# Fitting a helical minibinder to Prp31

How can a small protein cover exposed leucines and phenylalanines without stranding the charged groups among them? That is the problem posed by the U4/U6 small nuclear ribonucleoprotein Prp31 from Myxobolidae, where the site is formed mainly by helices at both ends of the sequence shown. All structures and binding effects here come from prediction, not measurement.

Target: MSLADELLADFEDLAQDTAADQPSADYEAKNLESELVKAETKKSVFLVAKLLQNPESKAIMDEISKIDIKHLLADIDTEINIVYKFLKDIYNKRFPELESLVTSASEYIQTVHYLGNVTDAVKLDGIDFLPPAIKMVVTVTASTTLGEKLTDEEMVCVNETCQYFFDLMDLKVRFLLIFII

Starting binder: SKDEEIRFIFDFLKEVYEASVGNKKLRKEVKNAMKSFRDYIKEKEEKGEEVSSEELKKFMFKYLIAFIIALN

Computed backbone of the complex, before any changes:
């Protein structure tokens, strides 16, 4: 078995293709303190697009090299962690047990976004961002949660926080693509 | 070494996939790139050829365009 076959197999365990239709998020690129980060992203995307149109251009490559992409990626990861902690503080009222069941920031936030204010009769069988065993435990625990319903105001905050996370992840992808260049 | 460059590219594609939450088109393109890259590397091994760094750059460039389109 070749190195390439081993690496693809590791990826396929991660990707779990059988539920590929589900994690389409409706998100809008507008939230919280994101305007500065979005402006920098837009600039970086234009630079990559110009490079792709003229890949031999030294001037464009010199401009890209001035961007400290590693610092930007680290800043995004820091912001994602802040968002995750903030979301837990709000959502623990609704489903306090969830935090110990789903420990990845990304999985937790996506689960919160999917569940919203509903923990009764939850159906997770169509999502692909949680392992099957975790889906089962979350479903059962949600139906017996000690948590209380959030107010409409609190749910707005939850939804905006989740949307900000998706915006940060989209930004992270854009910076990753620039970094590889 | 070439093995390190190949592993780096797979690790990069994996990281893009993990960050592409909520973007179904991008996740599909990353999976396609993974499989195409595996097939490309296996073809080189079967011919007894070593993959050049320039060939690796061309491969990545093709899929970067596809990824950018999927983002926009």
């Amino acid at each position: 078995m070749s190195l390439a076959d081993e690496l693809l197999a590791d990826f396929e365990d991660l990707a779990q293709d059988t539920a590929a239709d589900q994690p389409s998020a409706d998100y809008e690129a507008k939230n919280l303190e994101s305007e500065l980060v979005k402006a920098e992203t837009k600039k970086s995307v234009f630079l990559v697009a110009k490079l792709l149109q003229n890949p031999e251009s030294k001037a464009i490559m010199d401009e890209i090299s001035k961007i400290d992409i590693k610092h930007l990626l680290a800043d995004i990861d820091t912001e994602i962690n802040i968002v995750y902690k903030f979301l837990k503080d709000i959502y623990n009222k609704r489903f306090p047990e969830l935090e110990s069941l789903v420990t990845s920031a990304s999985e937790y936030i996506q689960t919160v976004h999917y569940l919203g204010n509903v923990t009764d009769a939850v159906k997770l069988d169509g999502i692909d961002f949680l392992p099957p065993a975790i889906k089962m435990v979350v479903t059962v625990t949600a139906s017996t949660t000690l948590g209380e319903k959030l107010t409409d105001e609190e749910m707005v905050c939850v939804n905006e926080t989740c949307q900000y996370f998706f915006d940060l992840m989209d930004l992270k992808v854009r910076f990753l693509l620039i970094f590889i260049i | 070494s070439k093995d390190e460059e190949i592993r780096f590219i797979f690790d990069f594609l994996k990281e893009v996939y993990e960050a592409s939450v909520g973007n179904k088109k991008l996740r599909k393109e990353v999976k396609n790139a993974m499989k195409s890259f595996r097939d490309y590397i296996k073809e080189k091994e079967e011919k007894g050829e070593e993959v050049s760094s320039e060939e690796l750059k061309k491969f990545m460039f093709k899929y970067l365009i596809a990824f950018i389109i999927a983002l926009n």

The binder has 72 residues in three helices. Every mutation is made in the binder, on the best design so far, called the current lead.

## Helix 1 and its neighbours

The first mutant changes phenylalanine 10 to tyrosine, alanine 33 to serine and isoleucine 41 to valine, and its complex is predicted to be looser than the starting one. In helix 1, Phe10 covers target Ala4, Leu7 and Leu8, whereas tyrosine meets Leu7 and Asp10. In helix 2, position 41 still touches target Ala4, and position 33 makes no steady contact. Reduced nonpolar cover may contribute, but no single mutation can be blamed.

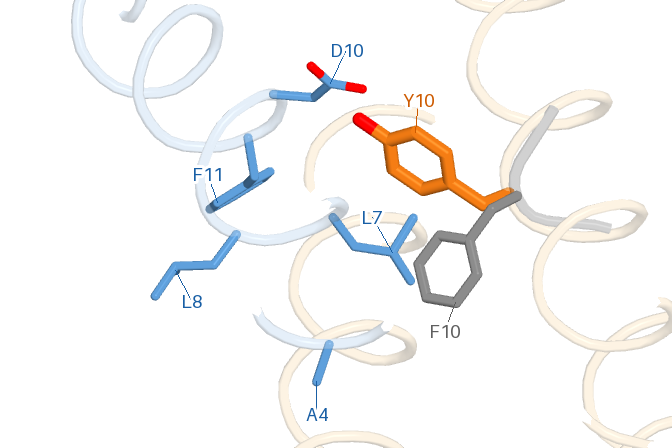
Phenylalanine 10 to tyrosine near target Leu7, Leu8 and Asp10, with the old side chain gray, the new orange and target residues blue. Dashes in these pictures mark polar contacts in a single prediction; the text goes by what most predictions agree on, which may be fewer bonds.

Changing aspartate 3 to tyrosine, glutamate 18 to methionine and glycine 22 to tyrosine leaves a far weaker predicted binder. Originally, Asp3 touches target Leu3, Glu18 touches target Leu14, and Gly22, in the loop after helix 1, grazes target Ser24, Ala25 and Tyr27. The mutant cannot be placed reliably. One possibility is that the loop has no room for a ring.

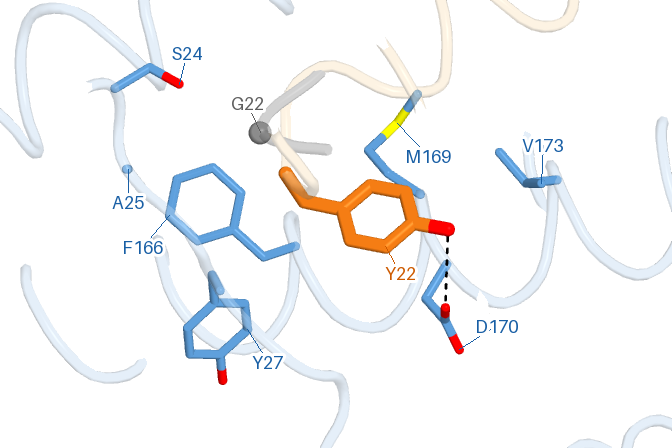
Glycine 22 to tyrosine near target Tyr27, Phe166 and Asp170.

For aspartate 3 to asparagine with valine 16 to alanine, the computed result is much weaker binding. No dependable complex emerges. Val16 normally rests on target Leu176, so trimming it may leave a gap, although the lost charge beside target Leu3 could also matter.

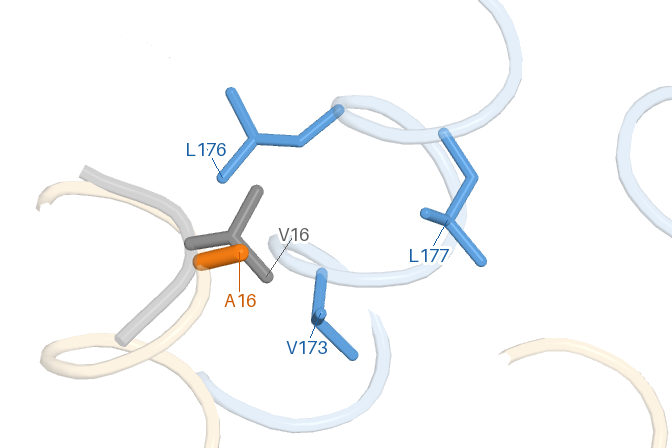
Valine 16 to alanine near target Val173, Leu176 and Leu177.

If phenylalanine 8 to isoleucine and methionine 34 to leucine are introduced, the prediction is essentially no change. Position 8 nearly loses hold of target Ile180, while Leu34, in helix 2, keeps target Phe11 and adds Leu14. These nonpolar losses and gains may offset each other. The starting design remains the current lead.

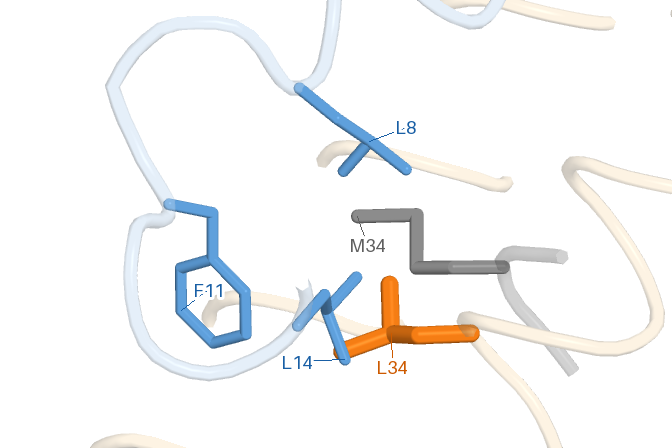
Methionine 34 to leucine near target Phe11 and Leu14.

## The first loop and the flanking helices

The mutant with valine 21 to phenylalanine, isoleucine 41 to glutamate and phenylalanine 61 to valine shows greatly reduced predicted binding. In the current lead, loop residue Val21 nestles against target Gln110, Phe166 and Met169, Ile41 meets target Ala4, and Phe61 in helix 3 covers target Leu52. The new arrangement is uncertain. Crowding, a charge in nonpolar surroundings and lost cover are all plausible causes.

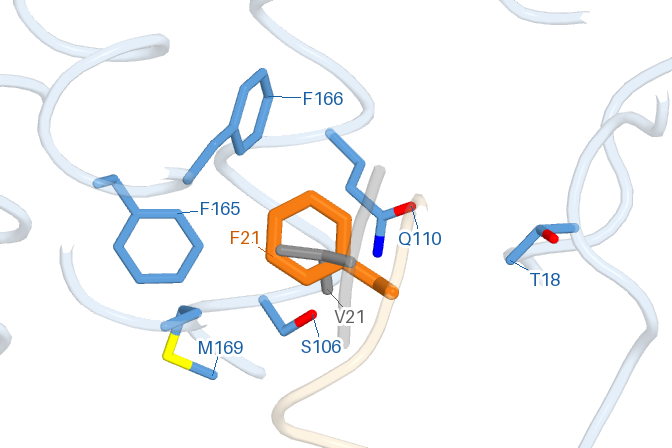
Valine 21 to phenylalanine near target Gln110, Phe166 and Met169.

With alanine 19 to arginine and arginine 38 to isoleucine, the modelled complex is much looser. It has no trustworthy geometry. Ala19 ordinarily sits against target Lys172, which could repel an arginine. Arg38, in helix 2, lies along target Ala4 and Leu8 and forms a salt bridge with Asp5, which isoleucine cannot reproduce.

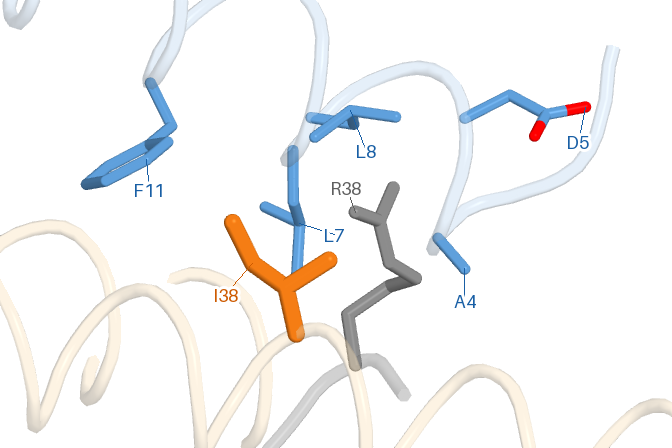
Arginine 38 to isoleucine near target Ala4, Asp5 and Leu8.

Together, alanine 19 to leucine, glycine 22 to tryptophan and lysine 24 to asparagine make a much poorer predicted binder. Lys24 only brushes target Asp21 in the current lead, and the mutant finds no convincing placement. Positions 19 and 22 have again been enlarged, which suggests limited room without showing where.

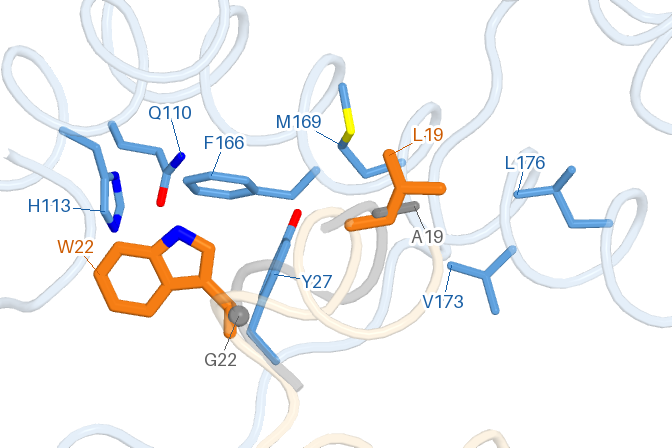
Alanine 19 to leucine and glycine 22 to tryptophan near target Tyr27, Phe166 and Val173.

Computed binding for glutamate 45 to glutamine is about unaltered. Both side chains, late in helix 2, merely skim target Ser2, so the negative charge appears to contribute little.

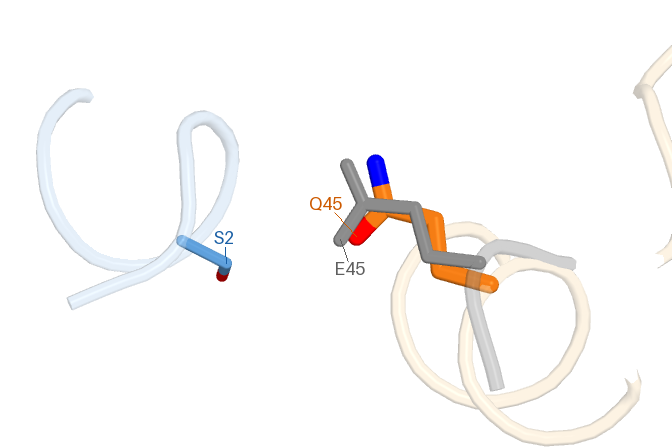
Glutamate 45 to glutamine beside target Ser2.

When glycine 22 to asparagine joins phenylalanine 61 to tyrosine, the predicted verdict is improvement. Asn22 settles against target Phe166, where glycine had only glancing contacts elsewhere. Position 61 moves from target Leu52 to Pro55, and binder Ile65 also leaves Leu52. A compact amide may suit the loop, though the two mutations share the credit. Both are carried forward in the current lead.

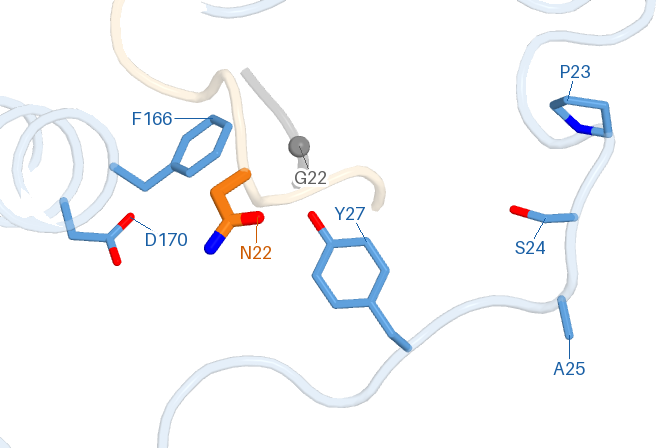
Glycine 22 to asparagine near target Phe166 and Asp170.

## Helix 3 and the target's C-terminal end

The mutant carrying glutamate 18 to leucine and isoleucine 68 to phenylalanine shows much the same predicted binding. Position 18 keeps target Leu14, while position 68 exchanges target Leu52 for Leu177 and Ile181. Trading one nonpolar surface for another apparently gains little, and neither mutation is kept.

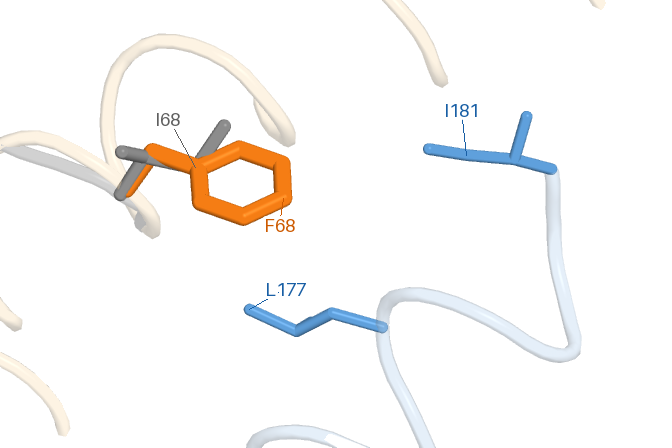
Isoleucine 68 to phenylalanine near target Leu177 and Ile181, with the old binder laid onto the new pose.

The complex bearing alanine 19 to aspartate, lysine 25 to arginine and leucine 64 to tyrosine is predicted to be far looser. Its geometry is unresolved. Lys25 has no steady contact to lose, but Leu64 fits against target Leu177 and Ile180, where a hydroxyl-bearing ring may be awkward. Aspartate might be expected to suit target Lys172, yet positive, nonpolar and negative replacements for Ala19 have now all fared badly, always alongside other mutations.

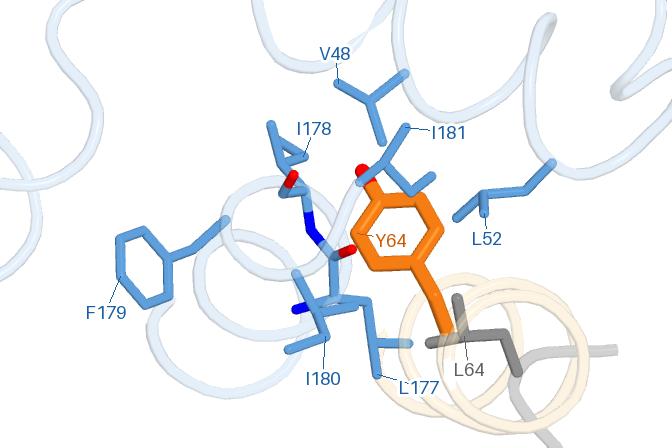
Leucine 64 to tyrosine near target Leu177, Ile180 and Ile181, with the mutant laid onto the earlier design's pose.

## Along helices 1 and 2

Changing phenylalanine 10 to tryptophan, lysine 28 to glutamate and glutamate 45 to tyrosine yields a stronger predicted binder. Trp10 gives up target Ala4 and Leu8, keeps Leu7, adds Phe11 and hydrogen-bonds to Asp10. Tyr45 lies against target Ser2 and Ala4, while position 28 stays out of steady contact. The binder shifts, and its Arg7 and Lys14 form salt bridges with target Glu6 and Asp10, respectively. The gain may belong to this whole rearrangement, and all three mutations enter the current lead.

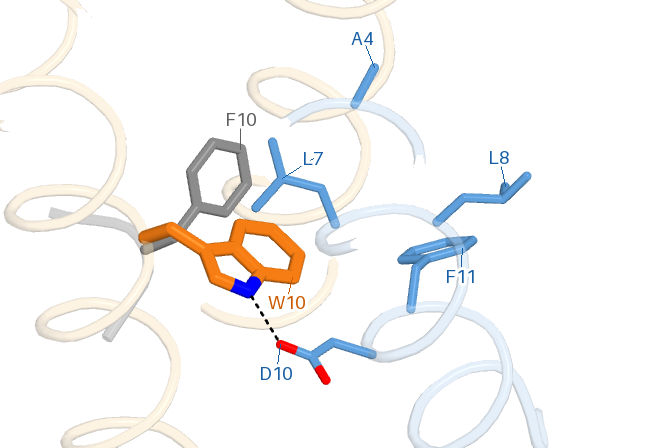
Phenylalanine 10 to tryptophan near target Leu7, Asp10 and Phe11.

For arginine 27 to glutamine alone, computed binding is far weaker. In the current lead, Arg27 reaches from helix 2 to form a salt bridge with Asp128 in a target loop. With neutral glutamine, the binder has no reliable placement, suggesting that this charge pair helps anchor it.

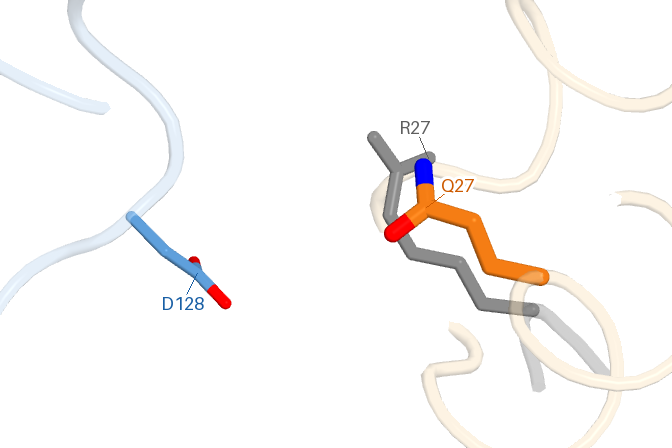
Arginine 27 to glutamine beside target Asp128.

If asparagine 22 to glutamine and tyrosine 45 to arginine are introduced, the prediction is impaired binding. In the current lead, Asn22 touches target Phe166 and also hydrogen-bonds to Asp170, but the longer glutamine keeps only Phe166. Arg45 gives up target Ser2 and Ala4 and scarcely reaches Leu3. Either loss could be responsible.

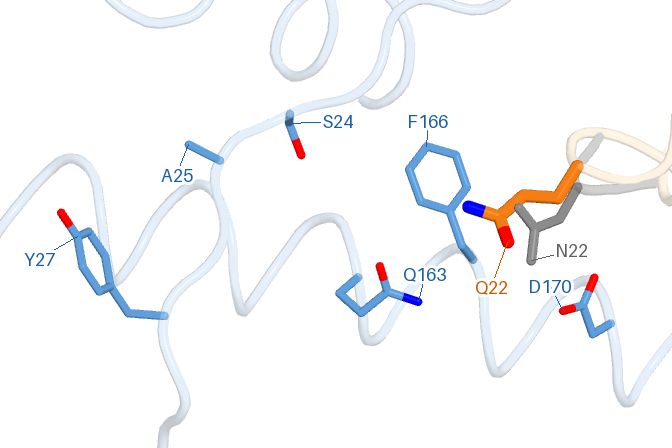
Asparagine 22 to glutamine near target Phe166 and Asp170.

The phenylalanine 12 to tryptophan mutant shows improved predicted binding. In helix 1, Phe12 lies against target Leu176, Leu177 and Ile180. Tryptophan retains Ile180 and hydrogen-bonds to the backbone of Leu176, presumably through its indole NH, a donor that phenylalanine lacks. Nearby, binder Phe8 gains target Phe179, and binder Leu64 gains target Leu177 and Ile181. This mutation earns the credit alone and joins the current lead.

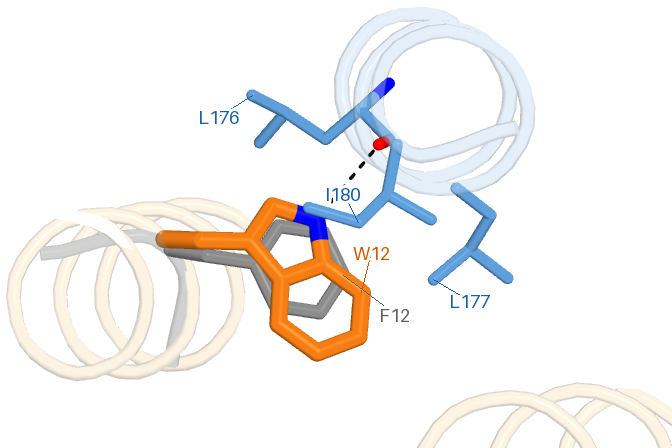
Phenylalanine 12 to tryptophan near target Leu176, Leu177 and Ile180.

With tyrosine 45 to glutamate, valine 51 to isoleucine and isoleucine 69 to glutamate, the modelled complex is about as tight as before. Tyr45 now rests on target Leu3. Glutamate, in a shifted pose, instead hydrogen-bonds to target Ser2 and the backbone of Leu3 and Ala4, perhaps making up for the ring. Positions 51 and 69 have no steady target contact either way. The current lead stands.

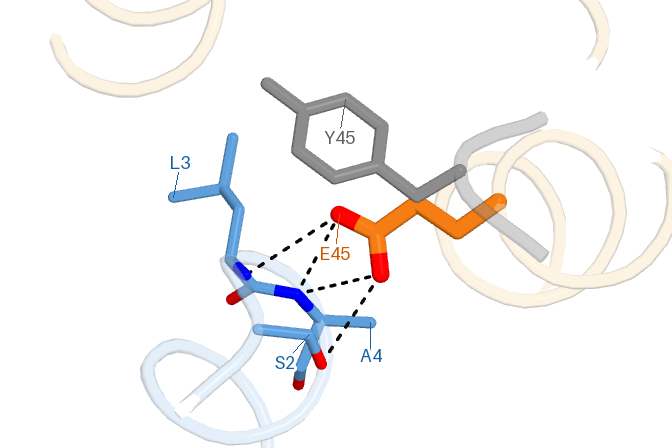
Tyrosine 45 to glutamate near target Ser2, Leu3 and Ala4.

Changing arginine 7 to lysine, leucine 26 to tryptophan and methionine 34 to phenylalanine leaves a far weaker predicted binder. Position 7 loses target Leu3 and the salt bridge to Glu6, and binder Trp10 loses its hydrogen bond to target Asp10. In helix 2, Trp26 adds target Leu177 to Val173, and Phe34 adds target Phe11 to Leu14. The extra bulk may disturb the fit, or the shorter lysine may fall short of its partner.

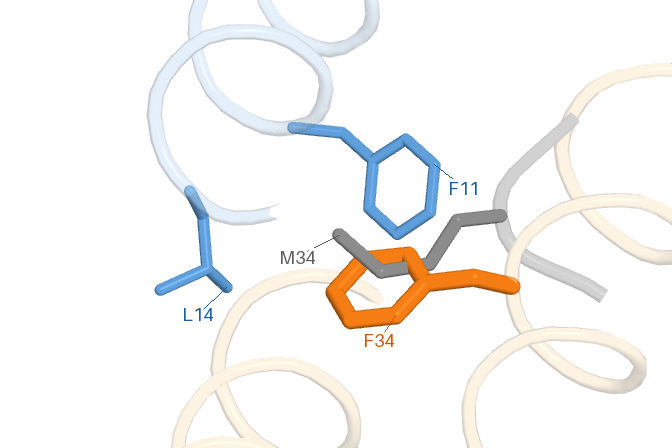
Methionine 34 to phenylalanine near target Phe11 and Leu14.

Computed for tryptophan 10 to tyrosine, binding is about unchanged. Tyrosine keeps target Leu7 but loses Phe11 and Asp10, hydrogen bond included. The contacts do not explain this tolerance, but it cautions against crediting Trp10 alone for the earlier gain, or blaming Tyr10 alone in the first mutant. Tryptophan stays.

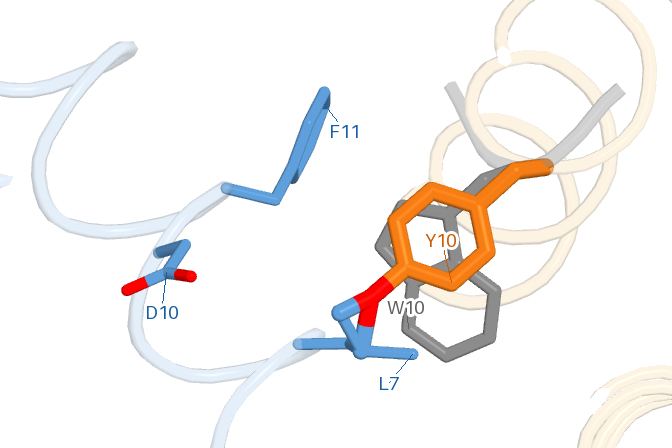
Tryptophan 10 to tyrosine near target Leu7, Asp10 and Phe11.

## What this target asks of a binder

The best design carries Trp10, Trp12, Asn22, Glu28, Tyr45 and Tyr61. It is predicted to bind far better than the start, with a confidently modelled interface.

Final binder: SKDEEIRFIWDWLKEVYEASVNNKKLREEVKNAMKSFRDYIKEKYEKGEEVSSEELKKFMYKYLIAFIIALN

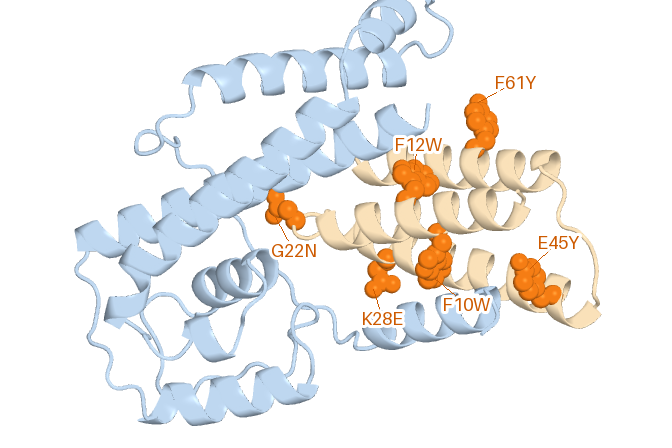
The final complex, with the target pale blue, the binder pale orange and side chains that differ from the start as orange spheres.

The predictions favor nonpolar cover edged with well-placed polar partners. Binder Val16, Leu26, Leu64, Phe67 and Leu71 cover the target's C-terminal helix around Val173, Leu176 and Leu177, while binder Val21 sits against target Phe165, Phe166 and Met169. Single mutations give the clearest support to tryptophan at 12, bonded to the backbone of target Leu176, and arginine at 27, paired with target Asp128.

Less directly, the predictions favor asparagine at 22 for target Asp170, arginine at 7 for target Glu6, and an aromatic ring at 10 over target Leu7, with tryptophan and tyrosine about equal in the final design. Position 45 accepts tyrosine or glutamate. On the evidence of combined mutants, avoid enlarging Ala19, putting rings at 21, 22 or 64, or trimming Val16. Above all, avoid losing the positive charge at 27.